# Shaping a minibinder against a DUF4919 protein

The starting design is an 87-residue helical minibinder that rests mainly on its first and fifth helices. Its target is a DUF4919 domain-containing protein from Bacteroidota, possibly just one domain of it.

Target sequence: MIILEDYPFSIEQVFFTAIAYKEMDELEKSLVFFNKYYMLIETILSSGDGLSPETAMVVLNTSDEYSVINAIGFQAEMQSLTRINGKNYDIIKLFENDYNIEELYFDIDLFFGKWK

Starting binder: MISIFALIYFLFILLEKGRISPERVREIVSEYPEEDRRRFGRVVERVISLAERGDFEELSRLLARPQIFGEPFLLYYFERIRERRGR

Backbone model:
Amino acid sequence: MIILEDYPFSIEQVFFTAIAYKEMDELEKSLVFFNKYYMLIETILSSGDGLSPETAMVVLNTSDEYSVINAIGFQAEMQSLTRINGKNYDIIKLFENDYNIEELYFDIDLFFGKWK
Amino acid sequence: MISIFALIYFLFILLEKGRISPERVREIVSEYPEEDRRRFGRVVERVISLAERGDFEELSRLLARPQIFGEPFLLYYFERIRERRGR
């Protein structure tokens, strides 16, 4: 397990950094940051499907939960915190959607208790 | 290593800046695996249509939205779900 002493860039910050480089016509740097953004999203989606606590998606901060949800085209309605078998989860309730997914579980143990 | 999402997004940037033609974007995307062509097809055609109409204000707005690849990501996500449950 890795203990984070510093705050890494959030996924949101990476995305807007890539946009800023695009606006400056620094297209090689823009591509580097867009690639980082998309690989971070893909990594979180690969960590779990979010449909149960046992298959929760693993995140490093709360804003990344919303970045993932927004990237896949869902809209978060409500967040709650729960503790299950000694582990902490954020449960994000979604607005009605065509896939009938009512909520997603995010495993927050890597950062819980340090910042929130 | 470069994400297919990032490669396609970069094509859209080049299109927005007039450095690549809609026809060239279609050609490049046609060489992708069928799965990627299916996942991205709708958003690619939407972006190309905006560029062909000269609606660069809307194209730039779309490129600034993290949700631009919502459908491709959803299809990717559902494939991951199927693999977990079917395997």

Binder helix 1 lies along the target's Lys22, Leu27, Leu31, Phe34 and Tyr38, while helix 5 covers target residues Tyr38, Leu45, Ile72 and Tyr99. All structures and binding effects here are computed, not measured at the bench. Each round alters the reference, meaning the best design so far, and is compared with it.

## Around the target's Phe15 and Tyr38

Round 1 puts tyrosine in place of the binder's Pro66, a loop residue resting on target Phe15. The variant ranks lower and is dropped. The tyrosine reaches target Glu12, Phe15 and Phe16 and makes a backbone hydrogen bond with Tyr37, so the extra contact does not pay. Proline's rigidity may help shape this loop.

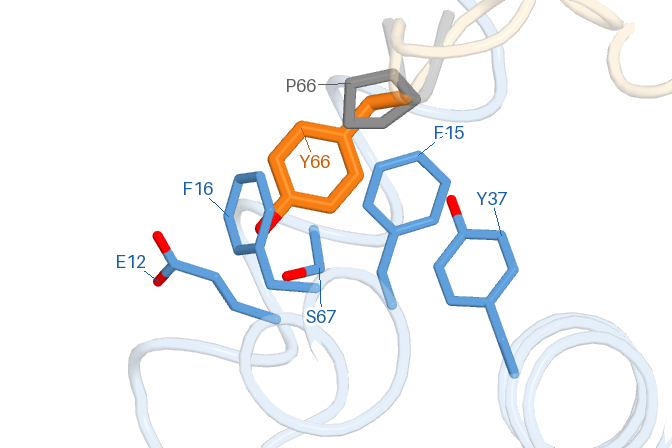
Tyrosine (orange) replaces binder Pro66 (gray) beside target Glu12, Phe15, Phe16 and Tyr37 (blue). The close-ups each come from a single predicted structure, whose polar contacts are dashed; the text follows the consensus of the predictions, so the two can differ.

Round 2 tries glutamine in place of Tyr9, which packs from binder helix 1 against target Phe34 and Tyr38. This is a better predicted binder, and it becomes the reference. Glutamine keeps both contacts and adds a hydrogen bond to Tyr38, suggesting that a slimmer side chain with a polar tip suits this spot.

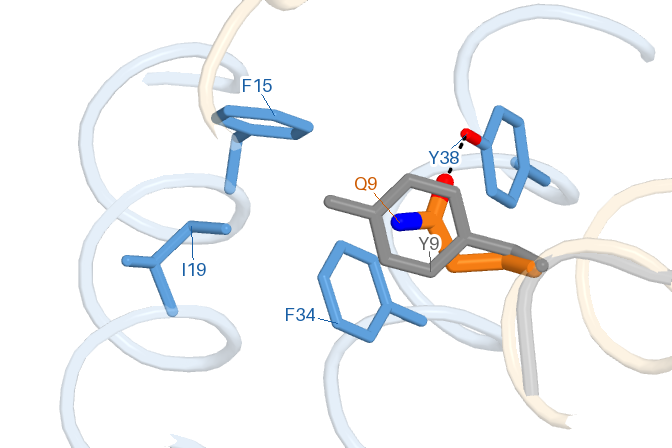
Glutamine replaces binder Tyr9 near target Phe34 and Tyr38.

## Helix 5 and the binder's middle

In round 3, phenylalanine stands in place of Tyr77, which on binder helix 5 lies against target Asp49 and hydrogen-bonds to its backbone. The design ranks far worse and is discarded. The ring still meets Asp49, but the bond is gone, and binder Met1 and Ser3 slip off target Met39. Since only a hydroxyl is removed, that hydrogen bond is probably an important anchor.

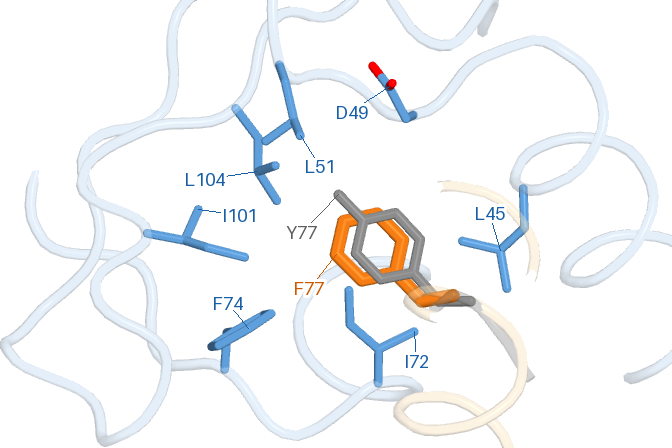
Phenylalanine replaces binder Tyr77 among target Leu45, Asp49, Ile72 and Ile101.

Round 4 has isoleucine in place of Leu63, on binder helix 4, which only grazes target Phe15, Ile19 and Lys22. The ranking holds about level, so leucine stays. Isoleucine is just as peripheral, and small contact shifts elsewhere bring no net benefit.

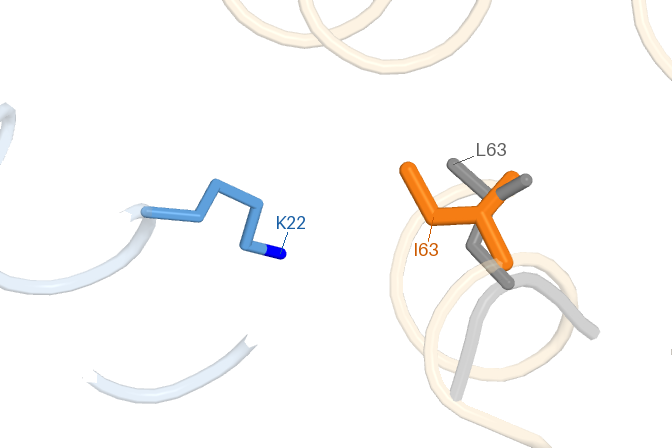
Isoleucine replaces binder Leu63 near target Lys22.

For round 5, leucine goes in place of Tyr32, a binder loop residue with no lasting hold on the target. Predicted binding is essentially unchanged, and the reference stands. Leucine makes no steady contact either, which likely explains the indifference.

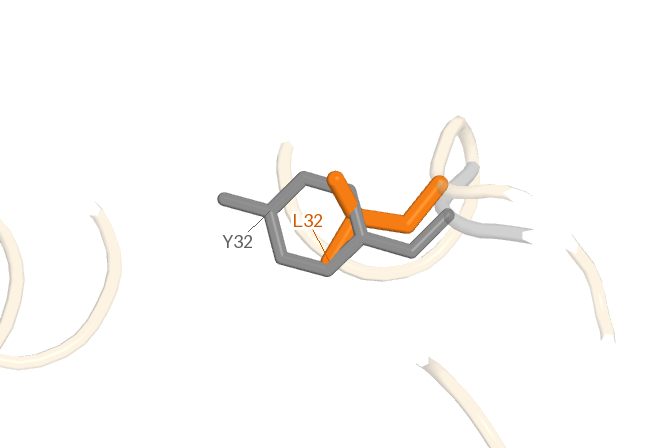
Leucine replaces binder Tyr32, with no target residue close enough to show.

## Along the two contact helices

Round 6 places lysine where binder helix 1 has Phe10, against target Leu27 and Leu31. The result is a much poorer predicted binder and is set aside. No reliable bound arrangement emerges, so its contacts cannot be read. A plausible cause is the cost of pressing a charge onto two oily leucines.

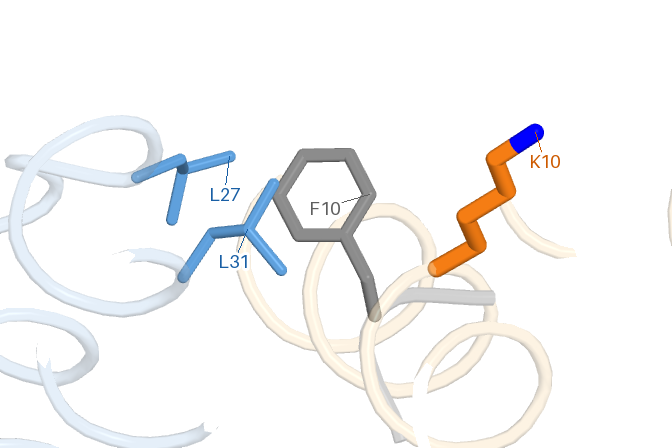
Lysine replaces binder Phe10 by target Leu27 and Leu31, with the variant overlaid on the earlier pose.

Round 7 uses aspartate in place of the binder's Gln67, a loop residue brushing target Asn70 and Ala71. It ranks about the same and is not kept. Aspartate only skims Asn70, so the new charge seems to sit too far out to matter.

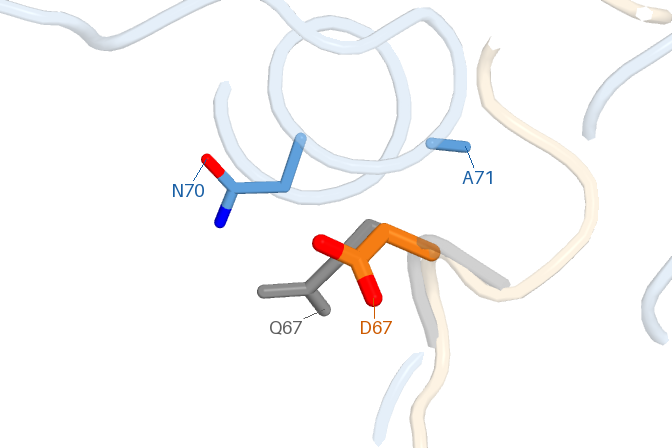
Aspartate replaces binder Gln67 near target Asn70 and Ala71.

Round 8 makes two changes on binder helix 5: serine in place of Leu74, which packs against target Phe74 and Tyr99, and alanine in place of Arg84, which hydrogen-bonds to the backbone of target Ser46. The pair ranks far lower, and neither is retained. Serine touches only target Ile72, and alanine makes no steady contact. Lost hydrophobic cover, the lost bond, or both could be responsible.

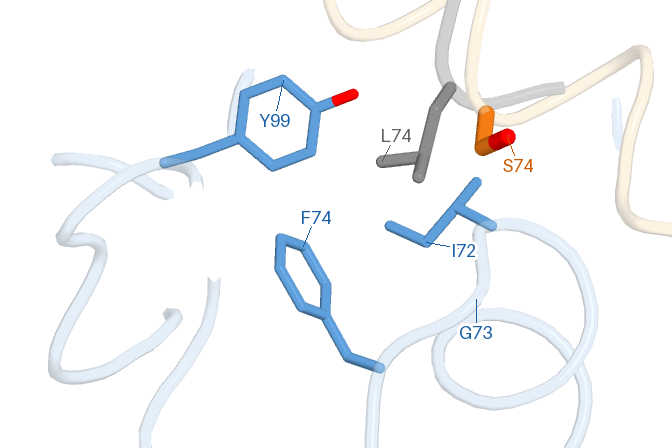
Serine replaces binder Leu74 near target Ile72, Phe74 and Tyr99.

In round 9, glutamate takes the place of Lys17 on binder helix 1. The lysine forms a salt bridge with target Asp25 and a hydrogen bond to the backbone of target Lys22. This variant ranks much worse, so lysine remains. Glutamate holds on to nothing: it cannot donate that bond, and Asp25 probably repels it.

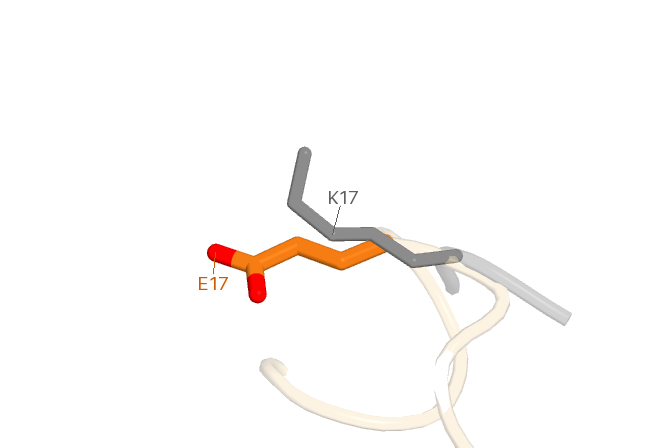
Glutamate replaces binder Lys17, with the old binder overlaid on the new pose and no target residue near enough to draw.

Round 10 combines methionine in place of binder Phe5, which rests on target Tyr38 and Glu42, with valine in place of binder Gly70, which lies lightly against target Ala71, Ile72 and Gly73. Together they give a poorer predicted binder and are dropped. Methionine keeps Tyr38 but loses Glu42, while valine presses on Gly73. The missing ring may cost packing, or branched valine may fit helix 5 badly; the pairing cannot say which.

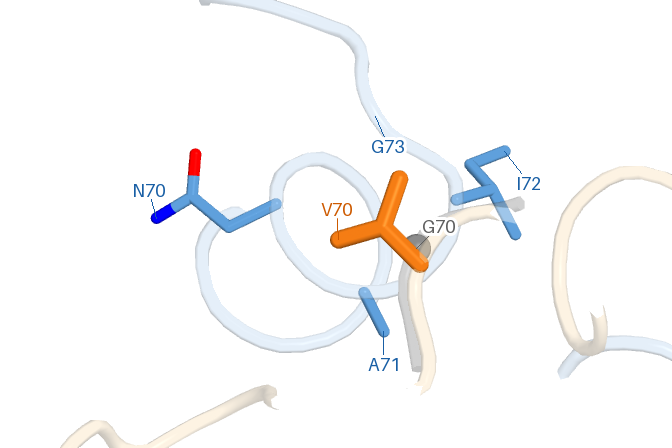
Valine replaces binder Gly70 beside target Ala71, Ile72 and Gly73.

## The approach to helix 5

Round 11 tests tyrosine in place of Arg65, a binder loop residue at the fringe of target Phe15. The ranking hardly moves, and arginine stays. Tyrosine remains equally marginal, apparently unable to exploit the aromatic neighbor, although binder Pro66 picks up target Tyr37.

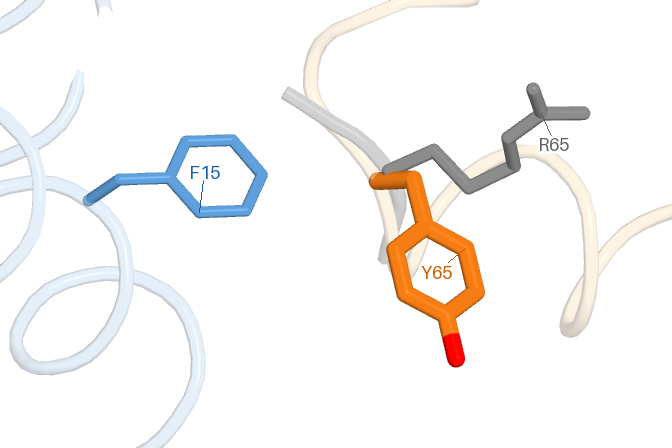
Tyrosine replaces binder Arg65 near target Phe15.

Round 12 puts leucine in place of binder Phe69, which packs on target Tyr38, and serine in place of binder Gly70, which grazes target Ala71 through Gly73. The design ranks higher, and both changes enter the reference. Leucine keeps Tyr38, serine settles against Ile72, and binder Phe73 gains target Glu42. The start of helix 5 may seat more snugly, though neither change can be credited alone.

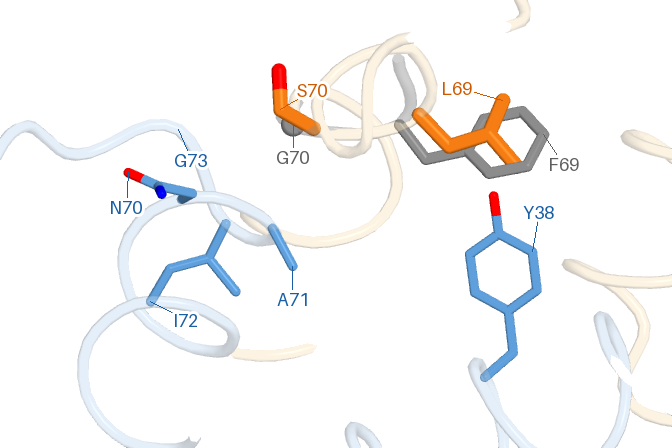
Leucine and serine replace binder Phe69 and Gly70 near target Tyr38, Ala71 and Ile72.

## The leucine patch and the rim

Round 13 returns to binder Phe10 and its partners, target Leu27 and Leu31, with valine in its place. The two designs rank about equally, so phenylalanine stays. Valine reaches only Leu31. Set beside the lysine result, this suggests that nonpolar character matters more here than size.

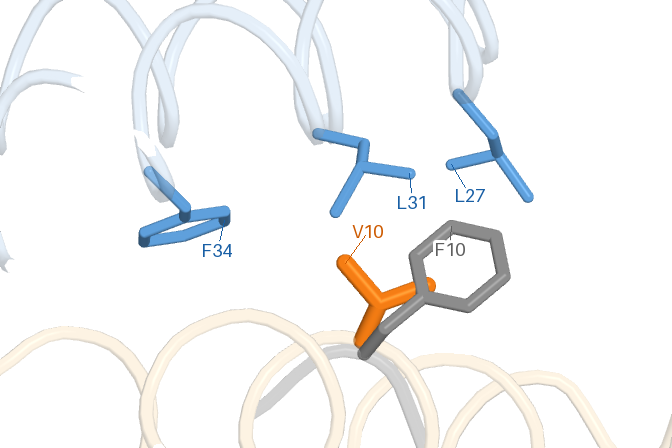
Valine replaces binder Phe10 near target Leu27, Leu31 and Phe34.

Round 14 pairs tyrosine in place of binder Arg65 with serine in place of binder Gln67, loop residues that just brush target Phe15 and Asn70, respectively. Predicted binding is much as before, and neither is adopted. Tyrosine still only skims Phe15 and serine has no steady partner, consistent with both positions contributing little.

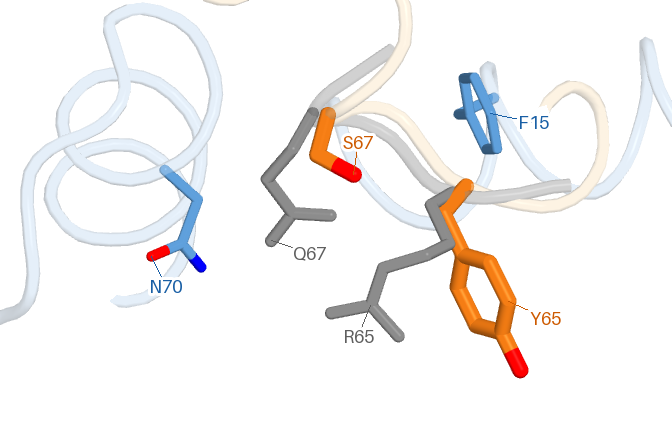
Tyrosine and serine replace binder Arg65 and Gln67 near target Phe15 and Asn70.

In round 15, leucine goes in place of Phe78, which reaches from binder helix 5 to target Tyr99 and Ile101. It ranks neither better nor worse and is left behind. Leucine gives up Ile101 but keeps Tyr99, which appears to be enough.

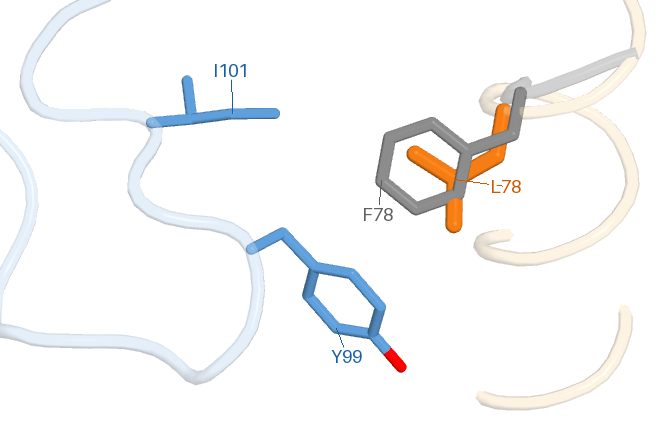
Leucine replaces binder Phe78 beside target Tyr99 and Ile101.

Round 16 tries phenylalanine in place of Ala64, on binder helix 4, in faint contact with target Phe15, Phe16 and Ile19. The ranking stays about even, so alanine remains. The ring does pack against target Ile19 and Glu23, and the contacts do not explain why this brings no gain.

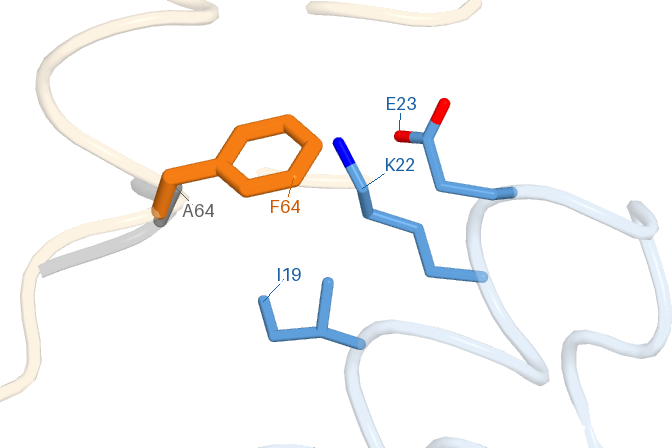
Phenylalanine replaces binder Ala64 near target Ile19, Lys22 and Glu23.

## The pocket under helix 5

Round 17 puts methionine in place of binder Phe73, which nestles among target Tyr38, Ile41, Glu42, Leu45, Ala71 and Ile72. The variant ranks better and becomes the reference. Its partners are unchanged, so the contacts alone give no reason. A flexible side chain may follow this largely hydrophobic pocket more comfortably than a rigid ring.

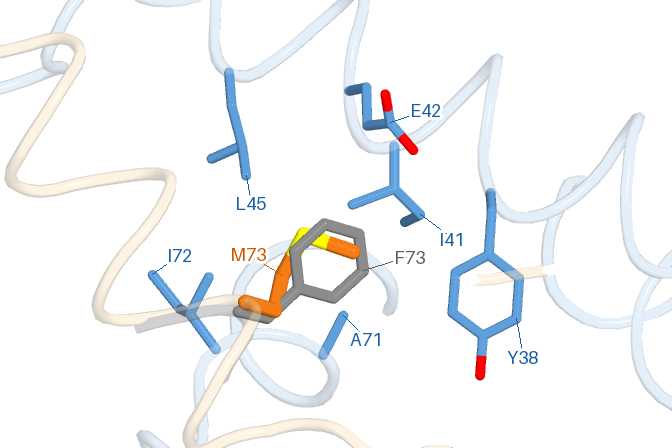
Methionine replaces binder Phe73 among target Tyr38, Ile41, Glu42, Leu45, Ala71 and Ile72.

## What this target wants

The best design overall carries Gln9, Leu69, Ser70 and Met73. It ranks far higher than the start, and its interface is predicted with confidence.

Final binder: MISIFALIQFLFILLEKGRISPERVREIVSEYPEEDRRRFGRVVERVISLAERGDFEELSRLLARPQILSEPMLLYYFERIRERRGR

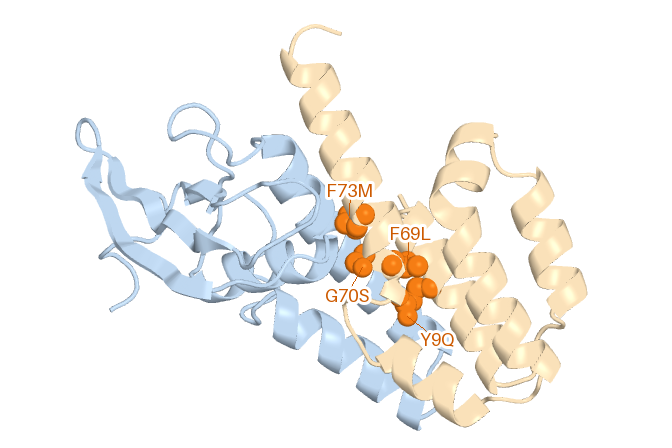
The final complex, with the target pale blue, the binder pale orange and the changed side chains as orange spheres.

The predictions favor an interface carried by binder helices 1 and 5. On helix 1, they favor glutamine at position 9 to bond with target Tyr38, a nonpolar residue at 10 over target Leu31, and lysine at 17 facing target Asp25. On helix 5, they favor methionine in the pocket at 73, tyrosine at 77 for its bond to the target's Asp49 backbone, and leucine at 69 together with serine at 70. Binder position 78 accepts phenylalanine or leucine.

By the same predictions, avoid lysine at binder position 10, an acid at 17, loss of the hydroxyl at 77, and tyrosine in place of Pro66. The binder's Leu74 and Arg84 are worth keeping, as is Phe5, although each was changed only as part of a pair. The changes tried at binder positions 32, 63, 64, 65 and 67 make little difference. Throughout, well-placed hydrogen bonds and a comfortable hydrophobic fit appear to count for more than added bulk.